How does a protein take hold of a surface that is part oil and part hydrogen-bond partner? This site mixes leucine, valine and phenylalanine side chains with asparagine, serine and exposed backbone. A binder has to cover the first group without stranding the second, since a polar atom stripped of water needs a new partner.

Our target is a DUF1643 domain-containing protein from Gammaproteobacteria: MYNLYVSNDQDTARFILGKEGKRKLFVIGLNPSTANKEKSDTTVAKVEKVAKLNSFDGFVMANLYPHRSTDPSNLPISVDKGLIKRNIEEIRKQASLDSSPVFWAAWGGNIVTREYLTAAFHQIDALVRELNGTWVNYGELLKGGHPRHPSRLSYSWSFQNFDPNLY

We start from this nanobody, numbered sequentially along its chain: QVQLQESGGGLVQAGGSLRLSCAASGYSFNLSRMGWYRQAPGKEREFVAAITLDGLTVYADSVKGRFTISRDNAKNTVYLQMNSLKPEDTAVYYCAAMEGGSPFYGYWGQGTQVTVSS

The predicted pose of the binder on its target:
Amino acid sequence: MYNLYVSNDQDTARFILGKEGKRKLFVIGLNPSTANKEKSDTTVAKVEKVAKLNSFDGFVMANLYPHRSTDPSNLPISVDKGLIKRNIEEIRKQASLDSSPVFWAAWGGNIVTREYLTAAFHQIDALVRELNGTWVNYGELLKGGHPRHPSRLSYSWSFQNFDPNLY
Amino acid sequence: QVQLQESGGGLVQAGGSLRLSCAASGYSFNLSRMGWYRQAPGKEREFVAAITLDGLTVYADSVKGRFTISRDNAKNTVYLQMNSLKPEDTAVYYCAAMEGGSPFYGYWGQGTQVTVSS
């Protein structure tokens, strides 16, 4: 089903899920849940449809932290630095294929629950700047200026420029 | 440079119908998404409907079942069939278009007035 898929051998971490295209939308969520190469979940299905409806013929779903969990409150207290390093490299491999890639900030307010999530954002932002990319968010920001997670969205919303200096 | 020209607006009684058209002209581009927004006096511009080059459609909840968007890709023209019109549909209707690879509308028309009398 998805022709872009990168996970660790145990499938306890997912780095990349998506579909190739001439122009892809890069989506940065908080952490992966249940979707895999053959099975979508509600969030990934919504991301794909938003991309199609908004001028992109492909998409890449990535996350601040690649550890699979259905409940972000259960993310590890301590960061796995090897996972972060690999996450950045896998995002770089995909984003470097597009000229001036567009990144959809989509991690929600739970970014504040672990210091390493904010640190991961800064590393991804450094990559976005290196690639002359653009941050966008979909719909209105949450309280505190955090971008919405795509688990609940309307297809009639619009993208806005997202200010990476929030963090 | 692409120019968008709306037509088909006017005055109609509640329950009536209108068909809006928006023709894209100028420099040749493939417009990946074309759509309609509207703005009533004293209100913010709101989304009405959009259609992609592939024919995928999206509608605002307030117009679902009453409005139908379509496009003729050979003419770079988008249409909005508006049925069962209500006074609340009174607004200036703006056509908008996106080029592929950008999630922002790069082109906007000047608008056409739709007035629905009760």
């Amino acid at each position: 089903m998805y022709n872009l898929y990168v996970s660790n051998d145990q499938d306890t971490a997912r780095f990349i899920l998506g579909k190739e295209g001439k122009r892809k939308l890069f989506v940065i969520g908080l952490n992966p849940s249940t979707a895999n190469k053959e099975k979508s979940d509600t969030t990934v299905a919504k991301v794909e449809k938003v991309a199609k409806l908004n001028s992109f013929d492909g998409f890449v779903m990535a996350n601040l932290y690649p550890h699979r969990s259905t409940d972000p409150s259960n993310l590890p207290i301590s960061v796995d630095k090897g996972l972060i390093k690999r996450n950045i490299e896998e995002i770089r491999k995909q984003a470097s294929l597009d000229s001036s890639p567009v990144f959809w900030a989509a991690w929600g307010g739970n970014i504040v629950t672990r210091e390493y999530l904010t640190a991961a954002f800064h590393q991804i932002d450094a990559l976005v700047r290196e690639l002359n990319g653009t941050w966008v968010n979909y719909g209105e920001l949450l309280k505190g200026g955090h971008p919405r997670h795509p688990s609940r969205l309307s297809y009639s919303w619009s993208f806005q420029n997202f200010d990476p200096n929030l963090y | 440079q692409v120019q968008l020209q709306e037509s088909g607006g006017g005055l109609v009684q509640a329950g009536g119908s209108l068909r809006l058209s928006c023709a894209a002209s100028g420099y040749s581009f493939n417009l990946s998404r074309m759509g309609w927004y509207r703005q009533a006096p004293g209100k913010e511009r709101e989304f009405v409907a959009a259609i992609t080059l592939d024919g995928l459609t999206v509608y605002a909840d307030s117009v679902k079942g009453r409005f139908t968007i379509s496009r003729d890709n050979a003419k770079n023209t988008v249409y909005l069939q508006m049925n069962s019109l209500k006074p609340e549909d009174t607004a200036v209707y703006y056509c908008a278009a996106m080029e592929g690879g950008s999630p922002f509308y790069g082109y906007w028309g000047q608008g056409t007035q739709v007035t629905v009398s009760s």

All the structures and binding effects here come from calculation, not experiment. Each mutant is built on the best design so far, which we call the parent.

We begin with L56M, E99R, G101L and F104L. In the parent, L56 rests on target L53, the E99 backbone hydrogen-bonds to target S55, and the G101 backbone bonds to target R23 and S55. F104 lies across target V136, F159, Q160 and N161. On this prediction, the set would make binding weaker. M56 adds contact with target K52 and L101 keeps the R23 bond, but L104 no longer reaches N161, and binder positions 99, 101 and 102 lose their bonds to S55. Those lost bonds may outweigh the added contact.

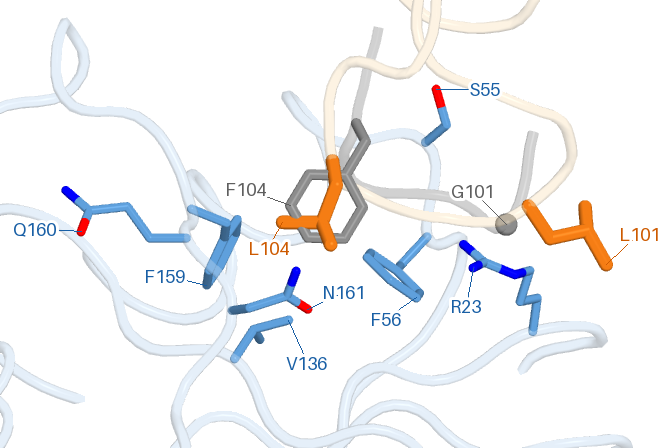
F104L and G101L near target R23, S55, V136 and F159, with old side chains gray, new ones orange and target residues blue. Throughout, dashed lines are the polar contacts of just the one model drawn; the text counts only contacts that most of the models share.

Next comes S32G, in CDR1, where the serine touches target S55 and hydrogen-bonds to it. Owing to S32G, the modelled complex weakens. Glycine only grazes S55, and binder G101 and S102 lose their bonds to it too, suggesting that the serine helps seat CDR3 in this parent.

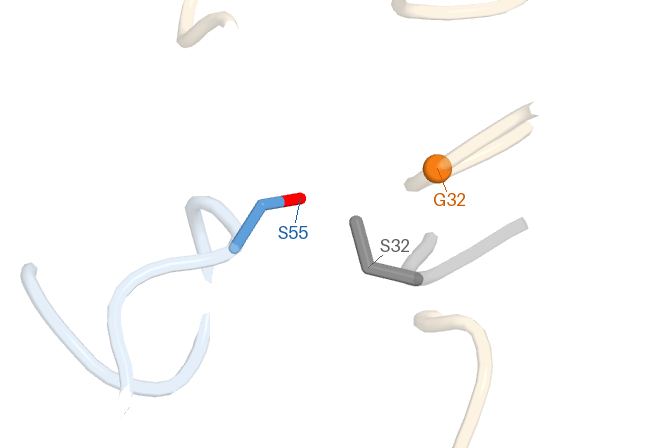
S32G beside target S55.

Now take M98Q, in CDR3, where methionine leans on target N54. M98Q greatly weakens predicted binding. No reliable bound arrangement emerges, so contacts cannot tell us why an amide fares poorly here.

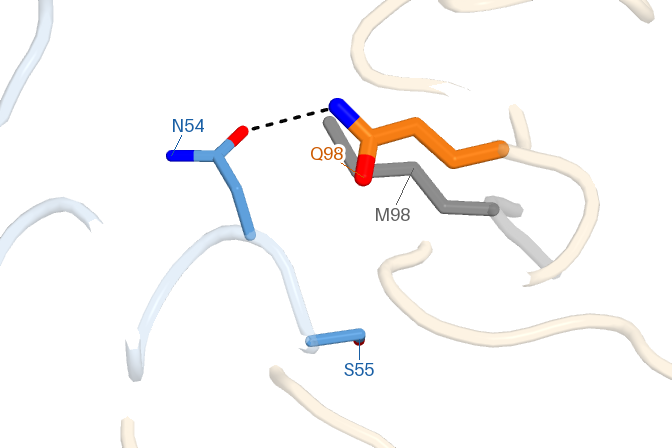
M98Q beside target N54 and S55.

Our next mutant combines S32P, V58L, M98Q and P103A. S32 bonds to target S55, V58 touches target L53, Y155 and S156, M98 meets target N54, and P103 sits against target F56 and F159. Swapped into the parent, these changes severely impair predicted binding, leaving the placement uncertain. M98Q does that alone, so we learn little about the others.

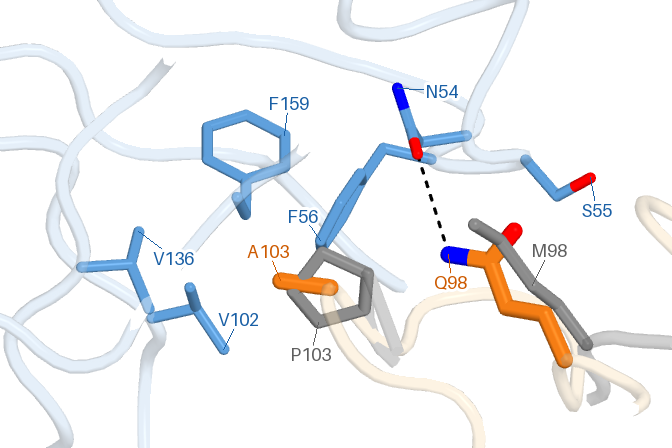
P103A and M98Q near target N54, F56 and F159.

Consider L31I, S32G, L56D and Y105P. L31 and Y105 have no lasting target contact, while S32 bonds to target S55 and L56 rests on target L53. The computed verdict on binding: improved, and this becomes the parent.

I31 and P105 stay off the target, and G32 and D56 only brush it. The gains lie elsewhere: binder R33 adds a backbone hydrogen bond with target S55, and P103 reaches target V102 and V136, although binder S102 loses its S55 bond. Perhaps the loops settle differently. We cannot credit any one substitution, and S32G alone was unfavorable.

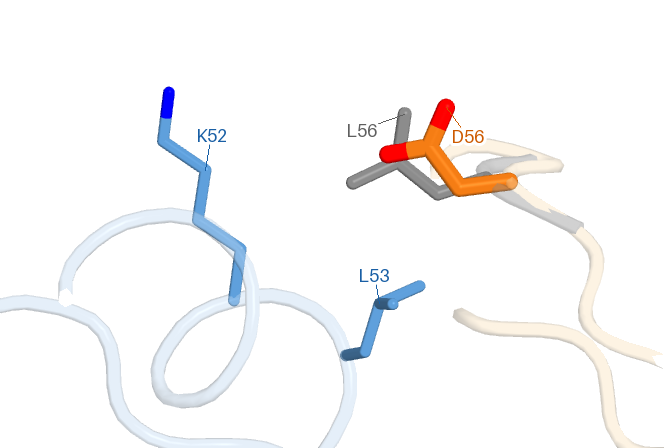
L56D beside target K52 and L53.

With those substitutions carried forward, we try S102L, at a CDR3 serine that skims target N54 and F56. For S102L, predicted binding is much lower. Leucine finds target T134, but the backbone-to-backbone bond between binder G101 and target S55 disappears. Accommodating the larger side chain probably displaces its neighbor.

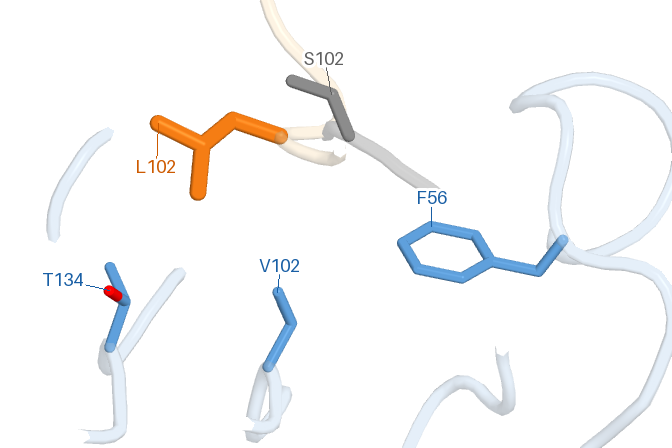
S102L near target F56, V102 and T134.

Now come R33N, Y59F, G100K and F104H. R33 hydrogen-bonds with target L53, N54 and S55. Y59 lightly touches target S156, G100 grazes target R23 and S55, and F104 covers the strand surface around target F159. On this prediction, the substitutions would make binding far weaker. The complex is unresolved, though asparagine's shorter reach and histidine's greater polarity are plausible causes.

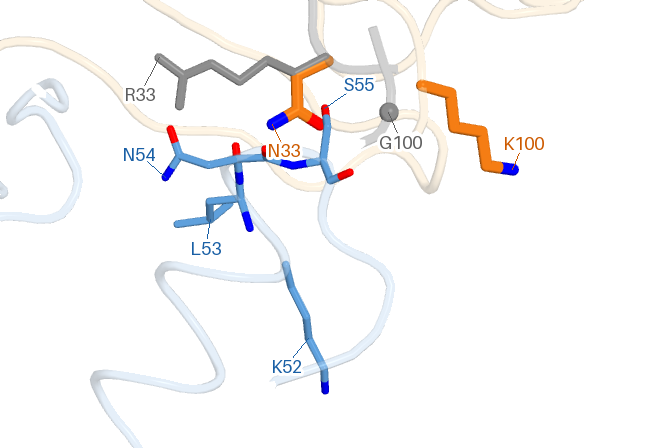
R33N and G100K, overlaid on the parent's pose, near target L53, N54 and S55.

What about P103D? This proline nestles among target F56, V102, V136 and F159. Owing to P103D, the modelled complex weakens sharply, with no dependable docking. Aspartate would bring a charge into an oily hollow and remove proline's backbone constraint, and either could be costly.

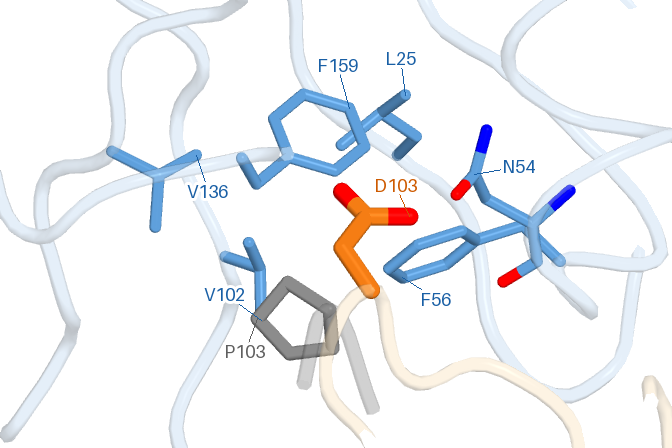
P103D, overlaid on the parent's pose, among target F56, V102, V136 and F159.

We turn to G101W, at the glycine whose backbone bonds to target R23 and S55. G101W greatly weakens predicted binding. Tryptophan lies against target R23, S55 and D57, but those hydrogen bonds vanish and binder P103 loses target V136. As with the earlier leucine, bulk seems to keep the backbone from its close approach to S55.

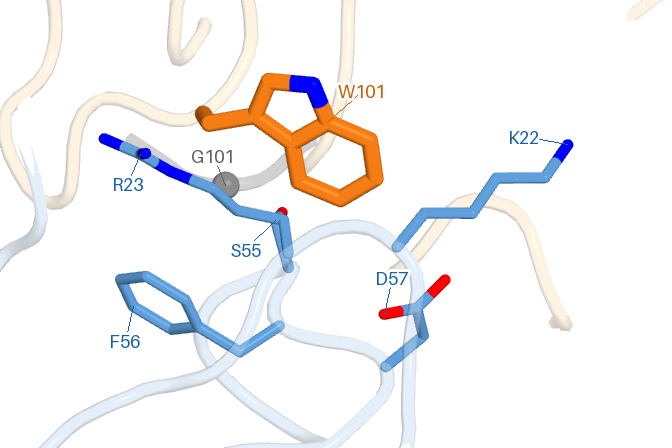
G101W near target R23, S55 and D57.

The next set is R33K, G100A, G101A and S102T. R33 and G101 supply hydrogen bonds around target S55, while G100 and S102 lightly touch the same region. Swapped into the parent, these changes badly impair predicted binding, and no trustworthy complex forms. They look conservative, but lysine lacks arginine's spread of donors, and the rest each add a methyl group to what may be a tight turn.

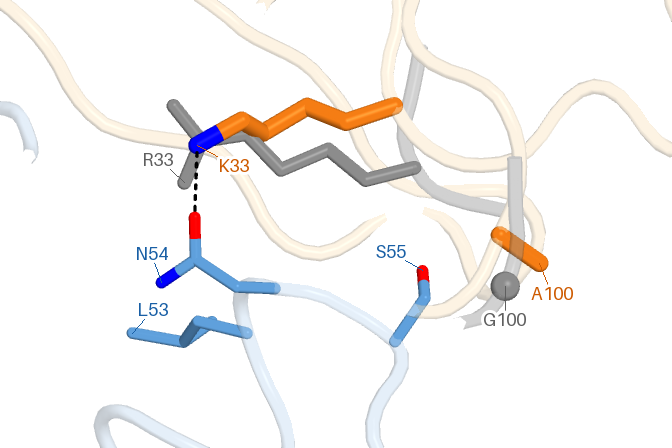
R33K and G100A near target L53, N54 and S55.

In CDR2 we try V58T, where valine touches target Y155 and S156. The computed verdict on binding: much worse, with the binder's position uncertain. Threonine has nearly valine's shape but trades a methyl for a hydroxyl, so this spot probably favors a nonpolar surface.

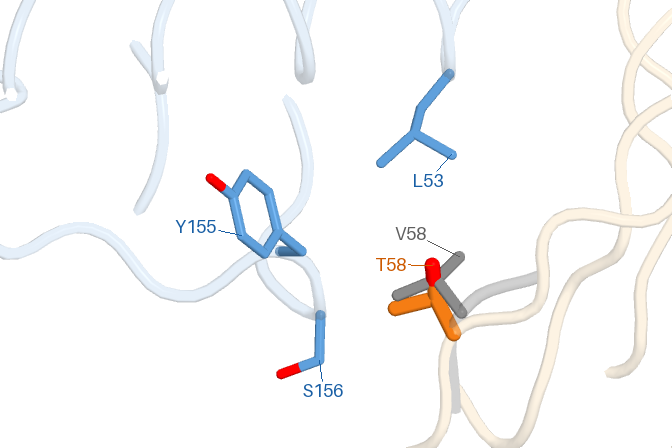
V58T near target L53, Y155 and S156.

Now take T52N, D56G, E99P and F104R. T52 rests on target L53, which D56 only brushes. E99 skims target S55, and F104 covers target V136 and F159 through N161. For this mutant, predicted binding is far lower. Without a credible structure we can only suspect the charge replacing the aromatic ring, or the proline constraining CDR3.

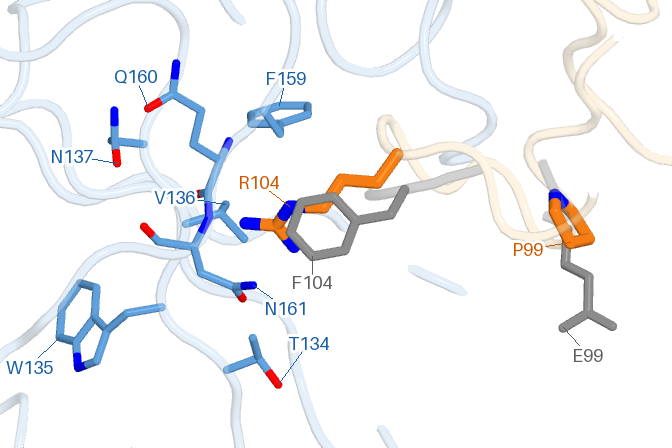
F104R and E99P, overlaid on the parent's pose, near target V136, F159, Q160 and N161.

F104G acts alone on that same ring, which spans target V136, F159, Q160 and N161. On this prediction, F104G would make binding far weaker. The binder finds no well-defined seat, which suggests that the ring's broad contact is an anchor.

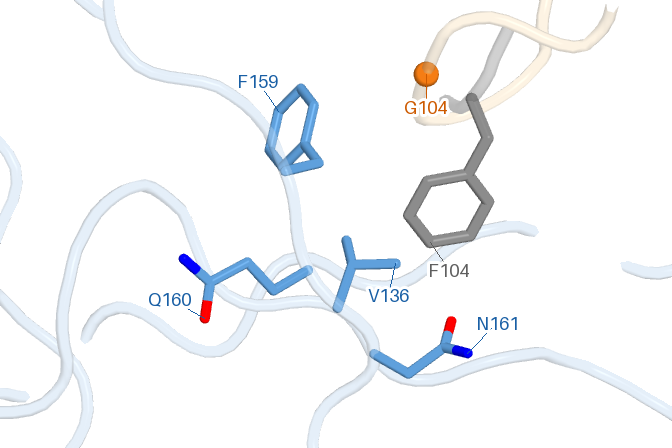
F104G near target V136, F159, Q160 and N161.

We return to M98Q, now in a parent whose methionine only grazes target N54. Owing to M98Q, the modelled complex strengthens, and we have a new parent. Glutamine hydrogen-bonds to N54, while binder R33 gives up its own bond to rest against that residue, and P103 loses contact with target F56.

Amide pairing makes chemical sense, yet this same substitution greatly weakened the starting design's predicted binding. Presumably the intervening substitutions position glutamine to make the bond, although we cannot say which ones matter.

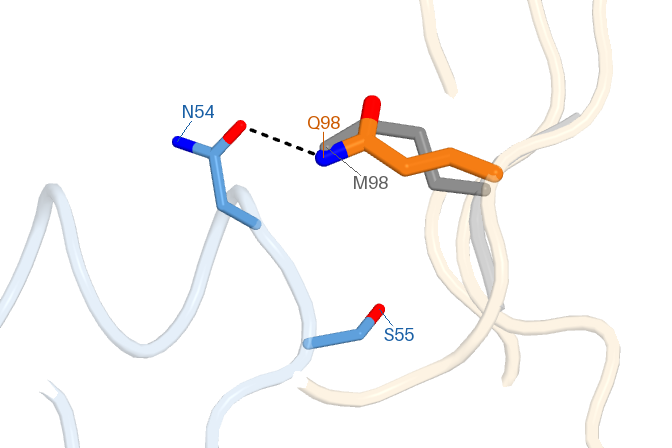
M98Q beside target N54 and S55.

Keeping Q98, we try S28T, G32S, Q98R and P105Y. S28 and P105 make no persistent target contact, G32 brushes target S55, and Q98 bonds to target N54. Together they greatly weaken predicted binding, and the placement is unreliable. Arginine may fit poorly, or restoring S32 and Y105 may undo the setting that suits a polar residue at 98.

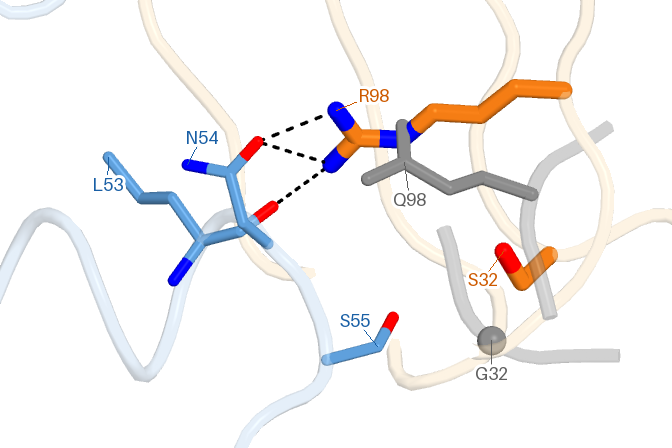
Q98R and G32S near target L53, N54 and S55.

Next is G106N, at a CDR3 glycine with no regular target contact. Swapped into the parent, G106N does not appreciably alter predicted binding. Asparagine also stays clear of the target, which probably explains the tolerance, and we keep the parent.

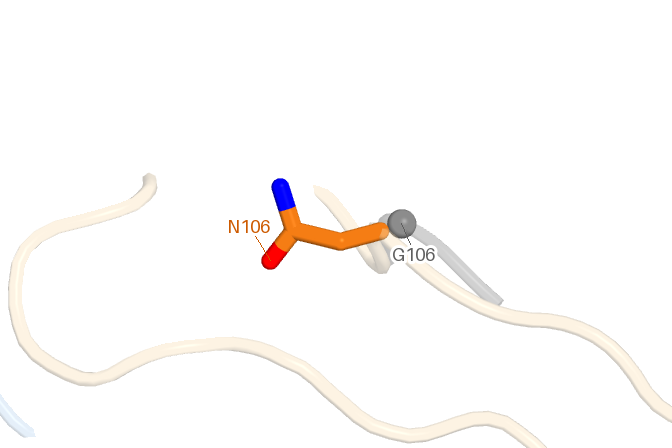
G106N, with no target residue close enough to draw.

Now consider F29S, N30D, Q98K and P105D. Of the old residues, only Q98 steadily engages the target, through N54. The computed verdict on binding: worse. Lysine still bonds to N54, binder R33 regains its bond there, and P103 recovers target F56. These contacts do not explain the decline, which might come from loop shape or charge.

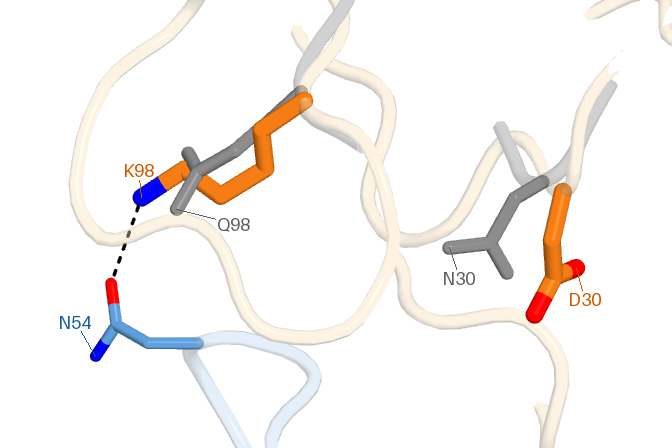
Q98K and N30D, shown with target N54.

Our best design therefore carries L31I, S32G, L56D, M98Q and Y105P, and is predicted to bind better than the start, with a confidently modelled interface: QVQLQESGGGLVQAGGSLRLSCAASGYSFNIGRMGWYRQAPGKEREFVAAITLDGDTVYADSVKGRFTISRDNAKNTVYLQMNSLKPEDTAVYYCAAQEGGSPFPGYWGQGTQVTVSS

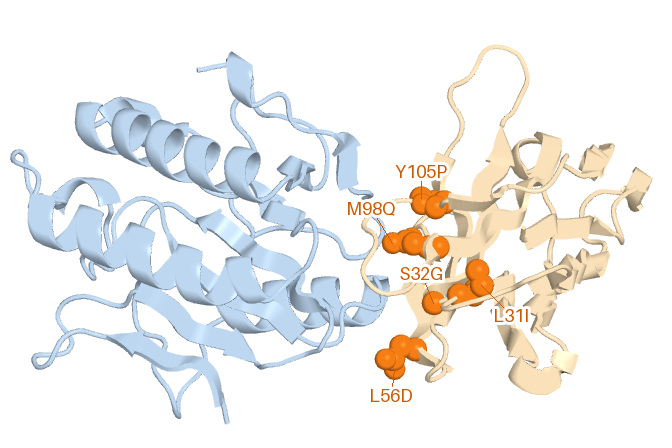
The whole final complex, target pale blue and binder pale orange, with side chains that differ from the start as orange spheres.

So what does this target want? On its nonpolar patch, the predictions favor proline at binder position 103, against target V102, V136 and F159, and phenylalanine at 104, stretching across to Q160 and N161. They favor a nonpolar valine at 58, against target L53, Y155 and S156. Binder T52 and framework F47 flank that contact, though neither is tested alone.

Along the polar stretch, they favor glycine at 101, bonding through its backbone to target R23 and S55, with a small serine beside it at 102. The best design also keeps R33 against target L53 through S55, although that arginine is only ever changed in combination. Glutamine at 98 suits target N54, but only in the revised loop setting.

The predictions argue against bulk at binder 101 or 102, aspartate at 103, removing the ring at 104 and a hydroxyl at 58. Above all, they warn against buying extra contact at the cost of the backbone bond between binder G101 and target S55.